Biochemist: The target is a bacterial DUF2442 domain-containing protein: MNTAFDNISIIEVSFPKDKIEVTLSDGRSVAVPLSWFPKLSQAPDKELHLFEISPKGYGIHWPKLDEDISIKSFI

The starting antibody Fv is: VH: EVQLVESGGGLVQPGGSLRLSCAASGFTFGDYWMSWVRQAPGKGLEWVSVIYTQGSTKYADSVKGRFTISRHNSKNTLYLQMNSLRAEDTAVYYCARNDFGSDVWGQGTTVTVSS VL: DIVMTQSPSFLSASVGDRVTITCRASQGVDIFYLAWYQQKPGKAPKLLIYAASSLQSGVPSRFSGSGSGTEFTLTISSLQPEDFATYYCQQHFSSPPWTFGQGTKLEIK

Predicted starting complex, target first:
Amino acid sequence: MNTAFDNISIIEVSFPKDKIEVTLSDGRSVAVPLSWFPKLSQAPDKELHLFEISPKGYGIHWPKLDEDISIKSFI
Amino acid sequence: EVQLVESGGGLVQPGGSLRLSCAASGFTFGDYWMSWVRQAPGKGLEWVSVIYTQGSTKYADSVKGRFTISRHNSKNTLYLQMNSLRAEDTAVYYCARNDFGSDVWGQGTTVTVSS
Amino acid sequence: DIVMTQSPSFLSASVGDRVTITCRASQGVDIFYLAWYQQKPGKAPKLLIYAASSLQSGVPSRFSGSGSGTEFTLTISSLQPEDFATYYCQQHFSSPPWTFGQGTKLEIK
Repeated sequence: MNTAFDNISIIEVSFPKDKIEVTLSDGRSVAVPLSWFPKLSQAPDKELHLFEISPKGYGIHWPKLDEDISIKSFI
Repeated sequence: EVQLVESGGGLVQPGGSLRLSCAASGFTFGDYWMSWVRQAPGKGLEWVSVIYTQGSTKYADSVKGRFTISRHNSKNTLYLQMNSLRAEDTAVYYCARNDFGSDVWGQGTTVTVSS
Repeated sequence: DIVMTQSPSFLSASVGDRVTITCRASQGVDIFYLAWYQQKPGKAPKLLIYAASSLQSGVPSRFSGSGSGTEFTLTISSLQPEDFATYYCQQHFSSPPWTFGQGTKLEIK
């Protein structure tokens, strides 16, 4: 266990129309425009859904798109 | 106690092959990204490869096409298959558990590529 | 590739000194992908700082990290004899490949 901002992690990711939405471990859901991330907004839908949440939930990794997004983008 | 133990290093001629193993204990192996990092004698750290939990892999350009990272989750073991070895591959090879950076490291296993 | 350049490459300091090591990235690095490691001779590296400023469990509180964008620092507030080591910064952003700084060798005067 670490200090203050380590208490929040990404536990779920979804793609409502034109957005990326994360569910956080504190119960919040946060959605931001997909257009903030050009590689994601231009990606085929199948590649967009091929992601991995990091082991402690600090970020999201897309192997096929070579894109990483940290929890900072949502809080 | 979280522990990583590498094995399989040794002396090999250029063009040869070796397979490194890394035995993990004390944590849920399948939940973590795993990597190999090497250090040539007297030199700094060089990332070699990573394998993610769903099986995707990435490699440093210097080893791409020659090295293959793999994992066997039920055996708690990470592997590095090294083919077409070159003198510049001579190094101590560390396996590492990845989370926020590499939070657990093995003791390393030495690979020497020499005629 | 993101090139990580440390300064200084070599540092000599006295017990009790405040020591600062700088790591500069060739392009911006999100703080969650920046880590610092300590390596003593003949030993594996040890994680000190993760997410640019978070102290790894078991690491003394005299170590701290800061920075954002392209410039990051590791600080030892009161140098101890056991801090003699080489220090590496690392970015572990998945694209481009993960890269380490060249290292900073710290000697105790």

How does it sit?

Structural biologist: Every structure and outcome here is a computational prediction, with no assay behind it. Numbering runs sequentially along each chain; antibody residues carry HC (heavy chain) or LC (light chain), and unlabelled residues are the target's.

The HC covers the loop around Glu52, Pro55 and Lys56 and reaches His61 and Asp66. The LC lies against the N-terminal region and the strand bearing Asp68 and Ser70. Both chains pack on Tyr58. Each mutant is built on, and compared with, the best design so far, the incumbent.

Biochemist: What does HC p.Thr53His + HC p.Gln54Tyr + LC p.Tyr33Trp do?

Structural biologist: It comes out far behind in the prediction, with no reliable binding pose. In the incumbent, HC Thr53 and HC Gln54 hydrogen-bond to Glu52, while LC Tyr33 rests against Tyr58, Asp68 and Ser70. Larger rings may crowd either patch.

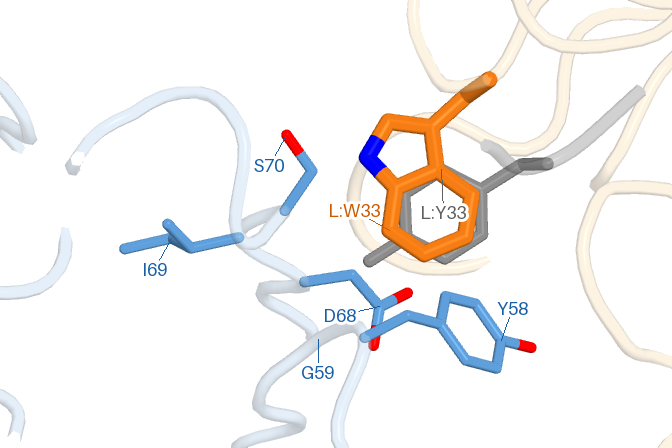
LC p.Tyr33Trp near Tyr58, Asp68 and Ser70, with the old side chain gray, the new one orange and target residues blue. Throughout, dashed lines are the polar contacts of just the one model drawn; the text goes by what most predictions agree on, which may be fewer bonds.

Biochemist: And HC p.Asp99Ser + LC p.Phe32Leu + LC p.Ser53Ile?

Structural biologist: This comes out ahead in the prediction and becomes the incumbent. HC Ser99 gives up the salt bridge and hydrogen bond to Lys56, but keeps its packing there and its backbone bond to Tyr58. LC Leu32 keeps Phe5, trading Tyr58, Ser70 and Ile71 for Lys72. LC Ile53 newly grazes Met1, Asn2 and Thr3. The credit cannot be divided, but the salt bridge appears dispensable.

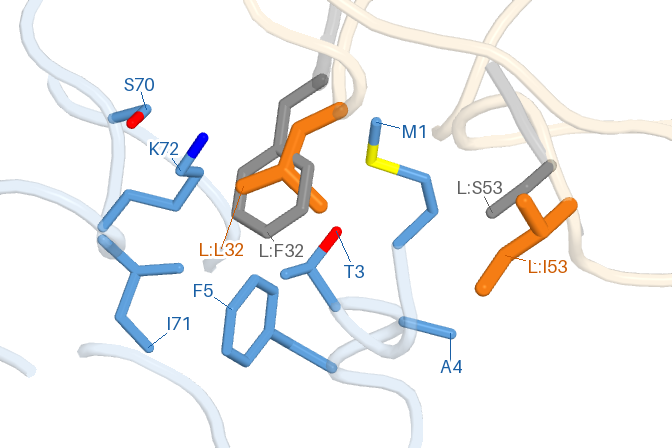
LC p.Phe32Leu + LC p.Ser53Ile near Met1, Thr3, Phe5 and Lys72.

Biochemist: What about HC p.Tyr32Ser + HC p.Ser56Gly + LC p.Ser95Asp?

Structural biologist: The prediction puts it far behind, and its placement is uncertain. Shrinking HC Tyr32 and HC Ser56 probably sacrifices packing on Pro55 and Pro63, respectively. LC Ser95 bonds to the backbone of Asp66, where another acid could be repelled.

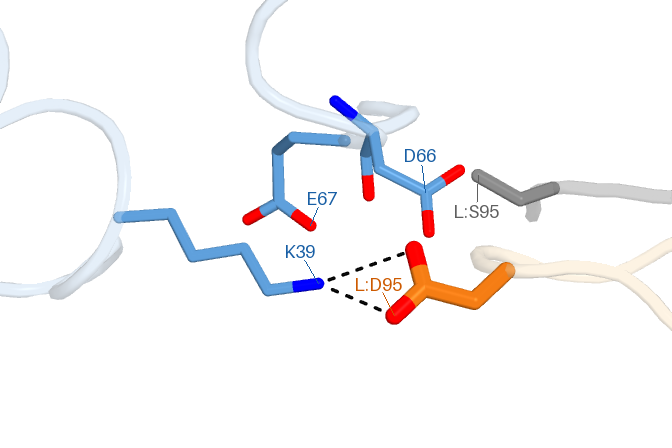
LC p.Ser95Asp near Lys39, Asp66 and Glu67.

Biochemist: How does LC p.Tyr33Gly + LC p.Ile53Ser + LC p.Ser54Thr fare?

Structural biologist: Far behind in the prediction, without a dependable pose. Glycine removes the LC Tyr33 ring, which packs around Tyr58 and in this incumbent hydrogen-bonds to Asp68. That is my main suspect, since LC Ile53 and LC Ser54 only skim the target.

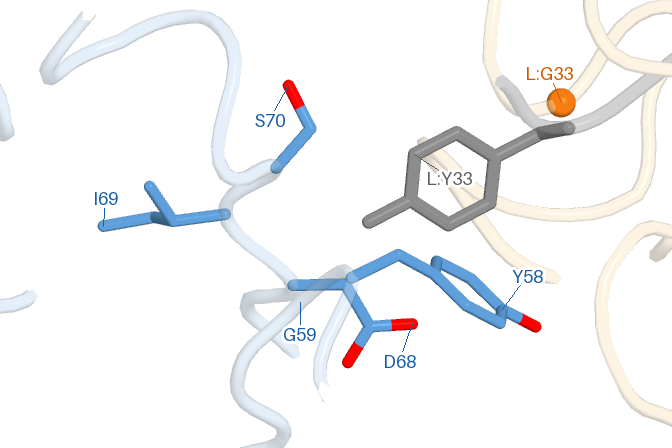
LC p.Tyr33Gly near Tyr58, Asp68 and Ser70.

Biochemist: And HC p.Gln54His + HC p.Ser99Trp + LC p.Ser95Lys?

Structural biologist: It falls far behind in the prediction and finds no convincing position. HC Gln54 bonds to Glu52 and the Phe51 backbone, a fit histidine may not reproduce. Tryptophan may be too large where HC Ser99 meets Lys56 and Tyr58. Any attraction between LC Lys95 and Asp66 fails to rescue the combination.

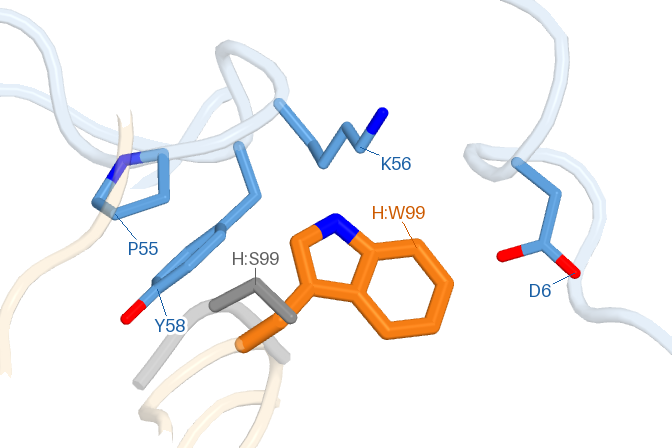
HC p.Ser99Trp near Pro55, Lys56 and Tyr58.

Biochemist: What happens with HC p.Asp31Leu + HC p.Trp33Ser + HC p.Gly55Asn?

Structural biologist: The mutant lands far behind in the prediction, with no trustworthy pose. HC Trp33 bonds to Glu52 and spreads across Ser54, Pro55 and His61, so serine would probably leave a gap. HC Asp31 and HC Gly55 only brush Pro55 and Glu52, though losing glycine could also strain its loop.

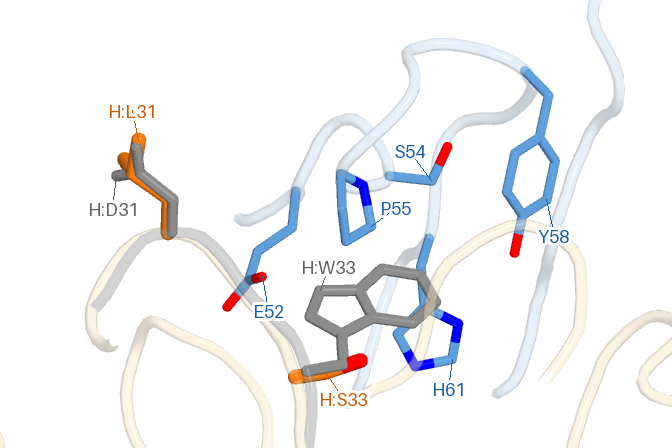
HC p.Trp33Ser + HC p.Asp31Leu, overlaid on the incumbent's pose, near Glu52, Pro55 and His61.

Biochemist: And HC p.Asn98Tyr alone?

Structural biologist: That comes out far behind in the prediction, and no clear pose emerges. HC Asn98 has only glancing contact with Pro55, which does not explain the loss. Perhaps tyrosine lacks room or reshapes the loop carrying HC Ser99 and HC Phe100.

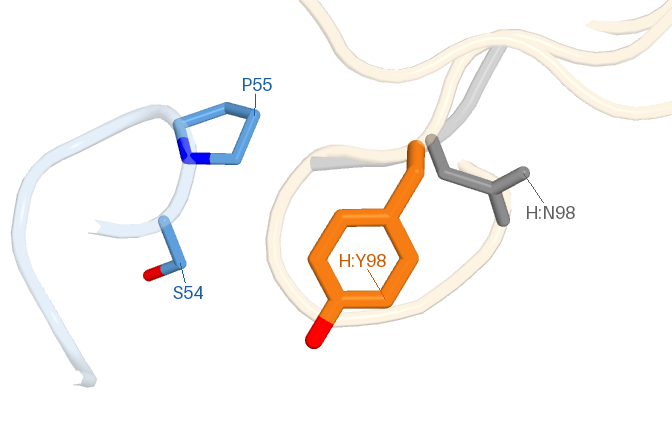
HC p.Asn98Tyr near Ser54 and Pro55.

Biochemist: What of LC p.Ile31Pro + LC p.Tyr33Phe + LC p.Ser95Phe?

Structural biologist: In the prediction it ends far behind. LC Phe33 keeps Tyr58 but loses Ser70 and Asp68, including the hydrogen bond. LC Phe95 packs on Asp66 without serine's bond to its backbone. LC Pro31 loses a faint touch on Lys72 and may distort its loop. New packing of HC Tyr52 on Pro63 does not compensate.

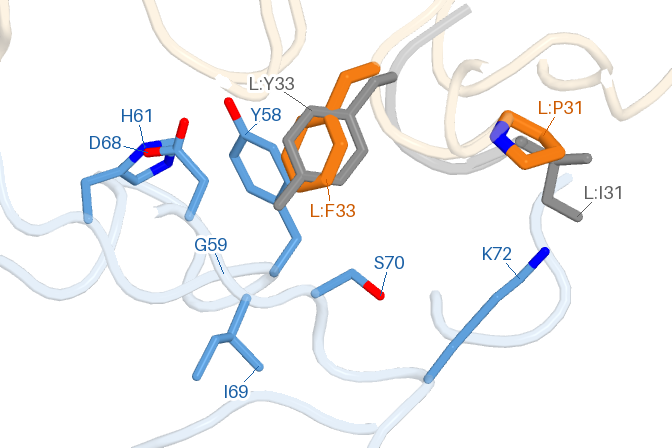
LC p.Tyr33Phe + LC p.Ile31Pro near Tyr58, Asp68, Ser70 and Lys72.

Biochemist: How about HC p.Ser99Ala + HC p.Phe100Trp + LC p.Ile53Gln?

Structural biologist: It comes out ahead in the prediction, and all three mutations carry forward. HC Ala99 keeps the Lys56 packing and the backbone bond to Tyr58, which needs no hydroxyl. HC Trp100 offers those same residues a broader ring. LC Gln53 turns a graze into packing on Thr3, and LC Ser54 gains a hydrogen bond to Asp6. Any of these could contribute.

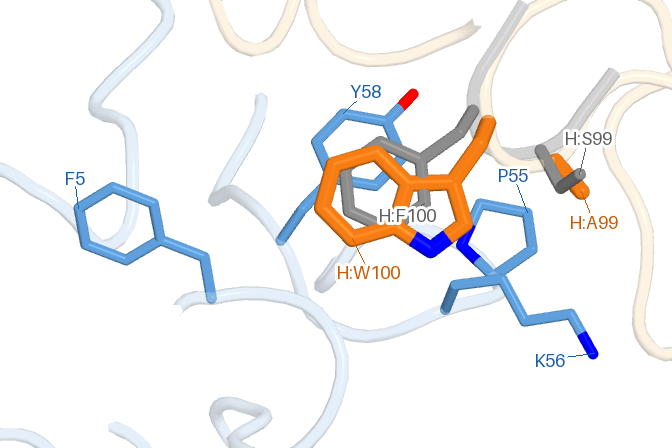
HC p.Ser99Ala + HC p.Phe100Trp near Lys56 and Tyr58.

Biochemist: And LC p.Asp30Leu + LC p.Ser94Lys + LC p.Ser95Gly?

Structural biologist: Far behind is the prediction, with the pose unresolved. Leucine cannot replace the side-chain hydrogen bond from LC Asp30 to Ser70. The other mutations may unsettle the loop where the LC Ser94 backbone bonds to Asp68 and LC Ser95 touches Asp66.

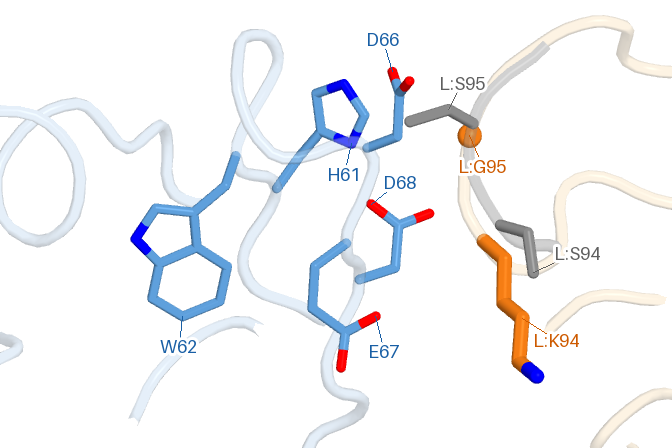
LC p.Ser94Lys + LC p.Ser95Gly, overlaid on the incumbent's pose, near Asp66, Glu67 and Asp68.

Biochemist: What does LC p.Leu32Phe do by itself?

Structural biologist: The reversion comes out far behind in the prediction. Phenylalanine retains leucine's contacts with Phe5 and Lys72 and adds Ser70 and Ile71, while HC Trp33 gains packing on Glu52. Extra contact therefore does not explain the result; I infer that the ring fits this helical patch less comfortably.

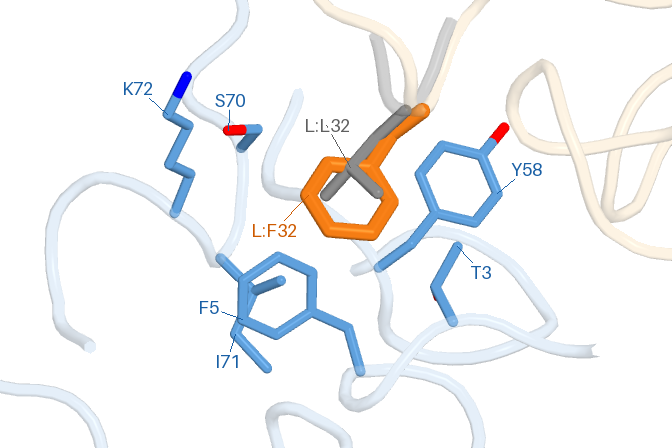
LC p.Leu32Phe near Phe5, Ser70, Ile71 and Lys72.

Biochemist: And LC p.Leu32Tyr?

Structural biologist: It too finishes far behind in the prediction. Tyrosine keeps Phe5 and Lys72 and adds Ile71. LC Ser54 gains Phe5, but both it and LC Tyr50 lose contacts with Asp6, and HC Lys58 loses its bond to the Pro63 backbone. Both aromatics seem to suit this spot less than compact leucine.

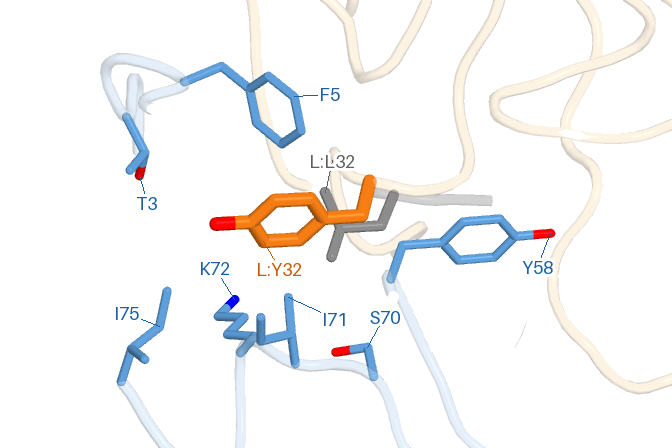
LC p.Leu32Tyr near Phe5, Ile71 and Lys72.

Biochemist: What about LC p.Tyr33Phe alone?

Structural biologist: It comes out ahead in the prediction and takes over as incumbent. Either ring packs on Tyr58 and Ser70, and the tyrosine no longer bonds to Asp68 in this background, so its hydroxyl may be surplus. LC Tyr50 gains a hydrogen bond to Asp6, while HC Tyr52 and HC Lys58 lose theirs to His61 and Pro63. The earlier setback involving this mutation may reflect its companions or its background.

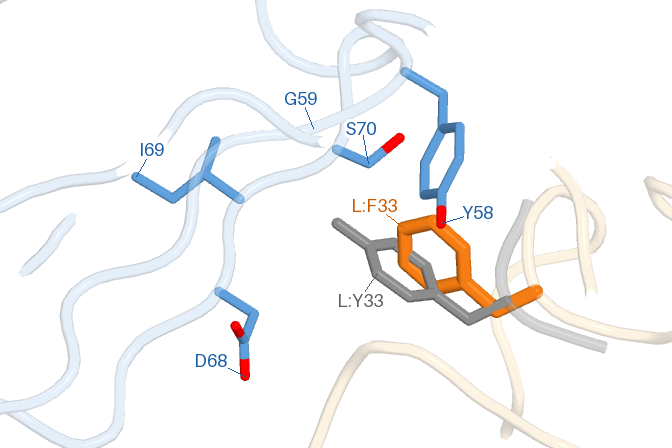
LC p.Tyr33Phe near Tyr58, Asp68 and Ser70.

Biochemist: And HC p.Trp33Tyr + LC p.Gln53Ser + LC p.Ser54Thr?

Structural biologist: The prediction leaves it far behind. HC Tyr33 keeps Pro55 and gains a hydrogen bond to His61, but loses the Glu52 bond and Ser54 packing. LC Ser53 loosens its hold on Thr3, LC Thr54 lacks serine's bonds to Thr3 and Asp6, and LC His92 leaves Tyr58. These losses apparently outweigh new contacts from HC Tyr52 and HC Lys58.

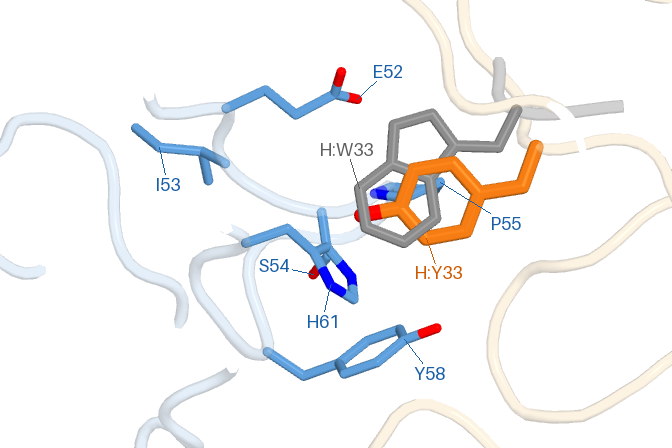
HC p.Trp33Tyr near Glu52, Ser54, Pro55 and His61.

Biochemist: How does HC p.Thr53Tyr + HC p.Gln54Val + HC p.Lys58Asn do?

Structural biologist: It comes out behind in the prediction. The backbone bonds to Glu52 survive, and HC Tyr53 adds packing on Glu52 and Pro55 and a bond to the Ile53 backbone. However, threonine's side-chain bond to Glu52 disappears, HC Val54 loses the Phe51 bond and Glu52 packing, and HC Asn58 forfeits the Asp66 salt bridge. The polar losses plausibly dominate.

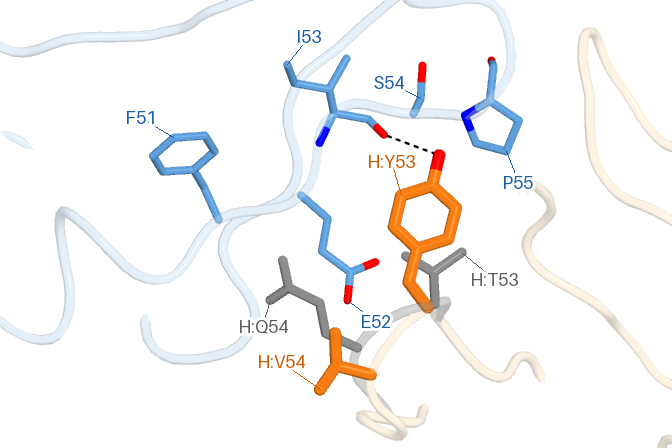
HC p.Thr53Tyr + HC p.Gln54Val near Phe51, Glu52, Ile53 and Pro55.

Biochemist: And HC p.Ala99Ser + HC p.Trp100Phe + LC p.Leu32Phe?

Structural biologist: This combination ends up behind in the prediction. HC Ser99 and HC Phe100 keep the contacts with Lys56 and Tyr58, while LC Phe32 adds Tyr58, Ser70 and Ile71. Those contacts do not explain the decline, but it agrees with the earlier preference for LC Leu32.

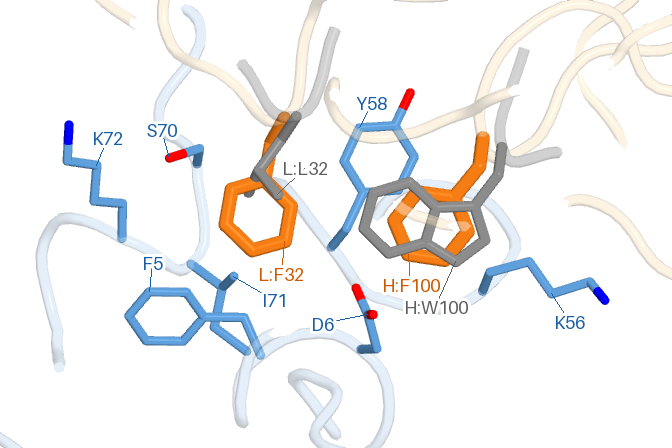
LC p.Leu32Phe + HC p.Trp100Phe near Phe5, Lys56, Tyr58 and Ile71.

Biochemist: Which design is best overall?

Structural biologist: The one carrying HC p.Asp99Ala + HC p.Phe100Trp + LC p.Phe32Leu + LC p.Tyr33Phe + LC p.Ser53Gln. It comes out far ahead of the start in the prediction, with moderate confidence in its interface.

Its sequence is: VH: EVQLVESGGGLVQPGGSLRLSCAASGFTFGDYWMSWVRQAPGKGLEWVSVIYTQGSTKYADSVKGRFTISRHNSKNTLYLQMNSLRAEDTAVYYCARNAWGSDVWGQGTTVTVSS VL: DIVMTQSPSFLSASVGDRVTITCRASQGVDILFLAWYQQKPGKAPKLLIYAAQSLQSGVPSRFSGSGSGTEFTLTISSLQPEDFATYYCQQHFSSPPWTFGQGTKLEIK

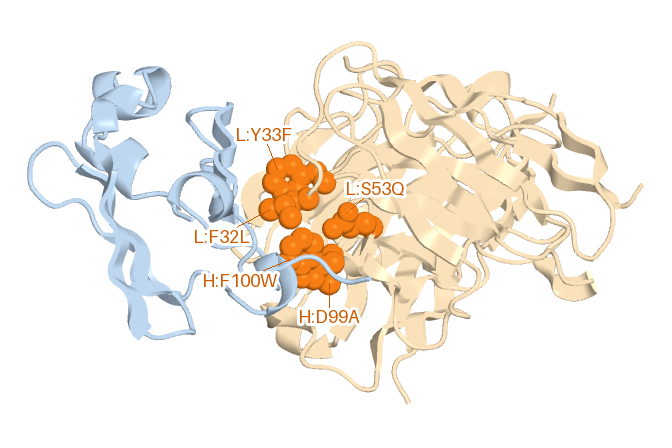
The final complex, with the target pale blue, the binder pale orange and side chains that differ from the start as orange spheres.

Biochemist: So what does this target want from a binder?

Structural biologist: The predictions favor aromatic packing around Tyr58, from HC Trp100, LC Phe33, LC His92 and LC Phe93, with small HC Ala99 bonding through its backbone. They favor HC Trp33 and HC Tyr32 over Pro55, and aliphatic LC Leu32 against Phe5 and Lys72.

The surrounding contacts are largely polar: HC Thr53 and HC Gln54 at Glu52, HC Lys58 at Asp66, LC Asp30 at Ser70, and LC Tyr50, LC Gln53 and LC Ser54 along the N-terminal region.

Single mutations argue against phenylalanine or tyrosine at LC 32 and tyrosine at HC 98. Less conclusively, the combined mutants argue against shrinking HC Trp33, removing the ring at LC 33, putting bulk at HC 99 or stripping away those polar partners.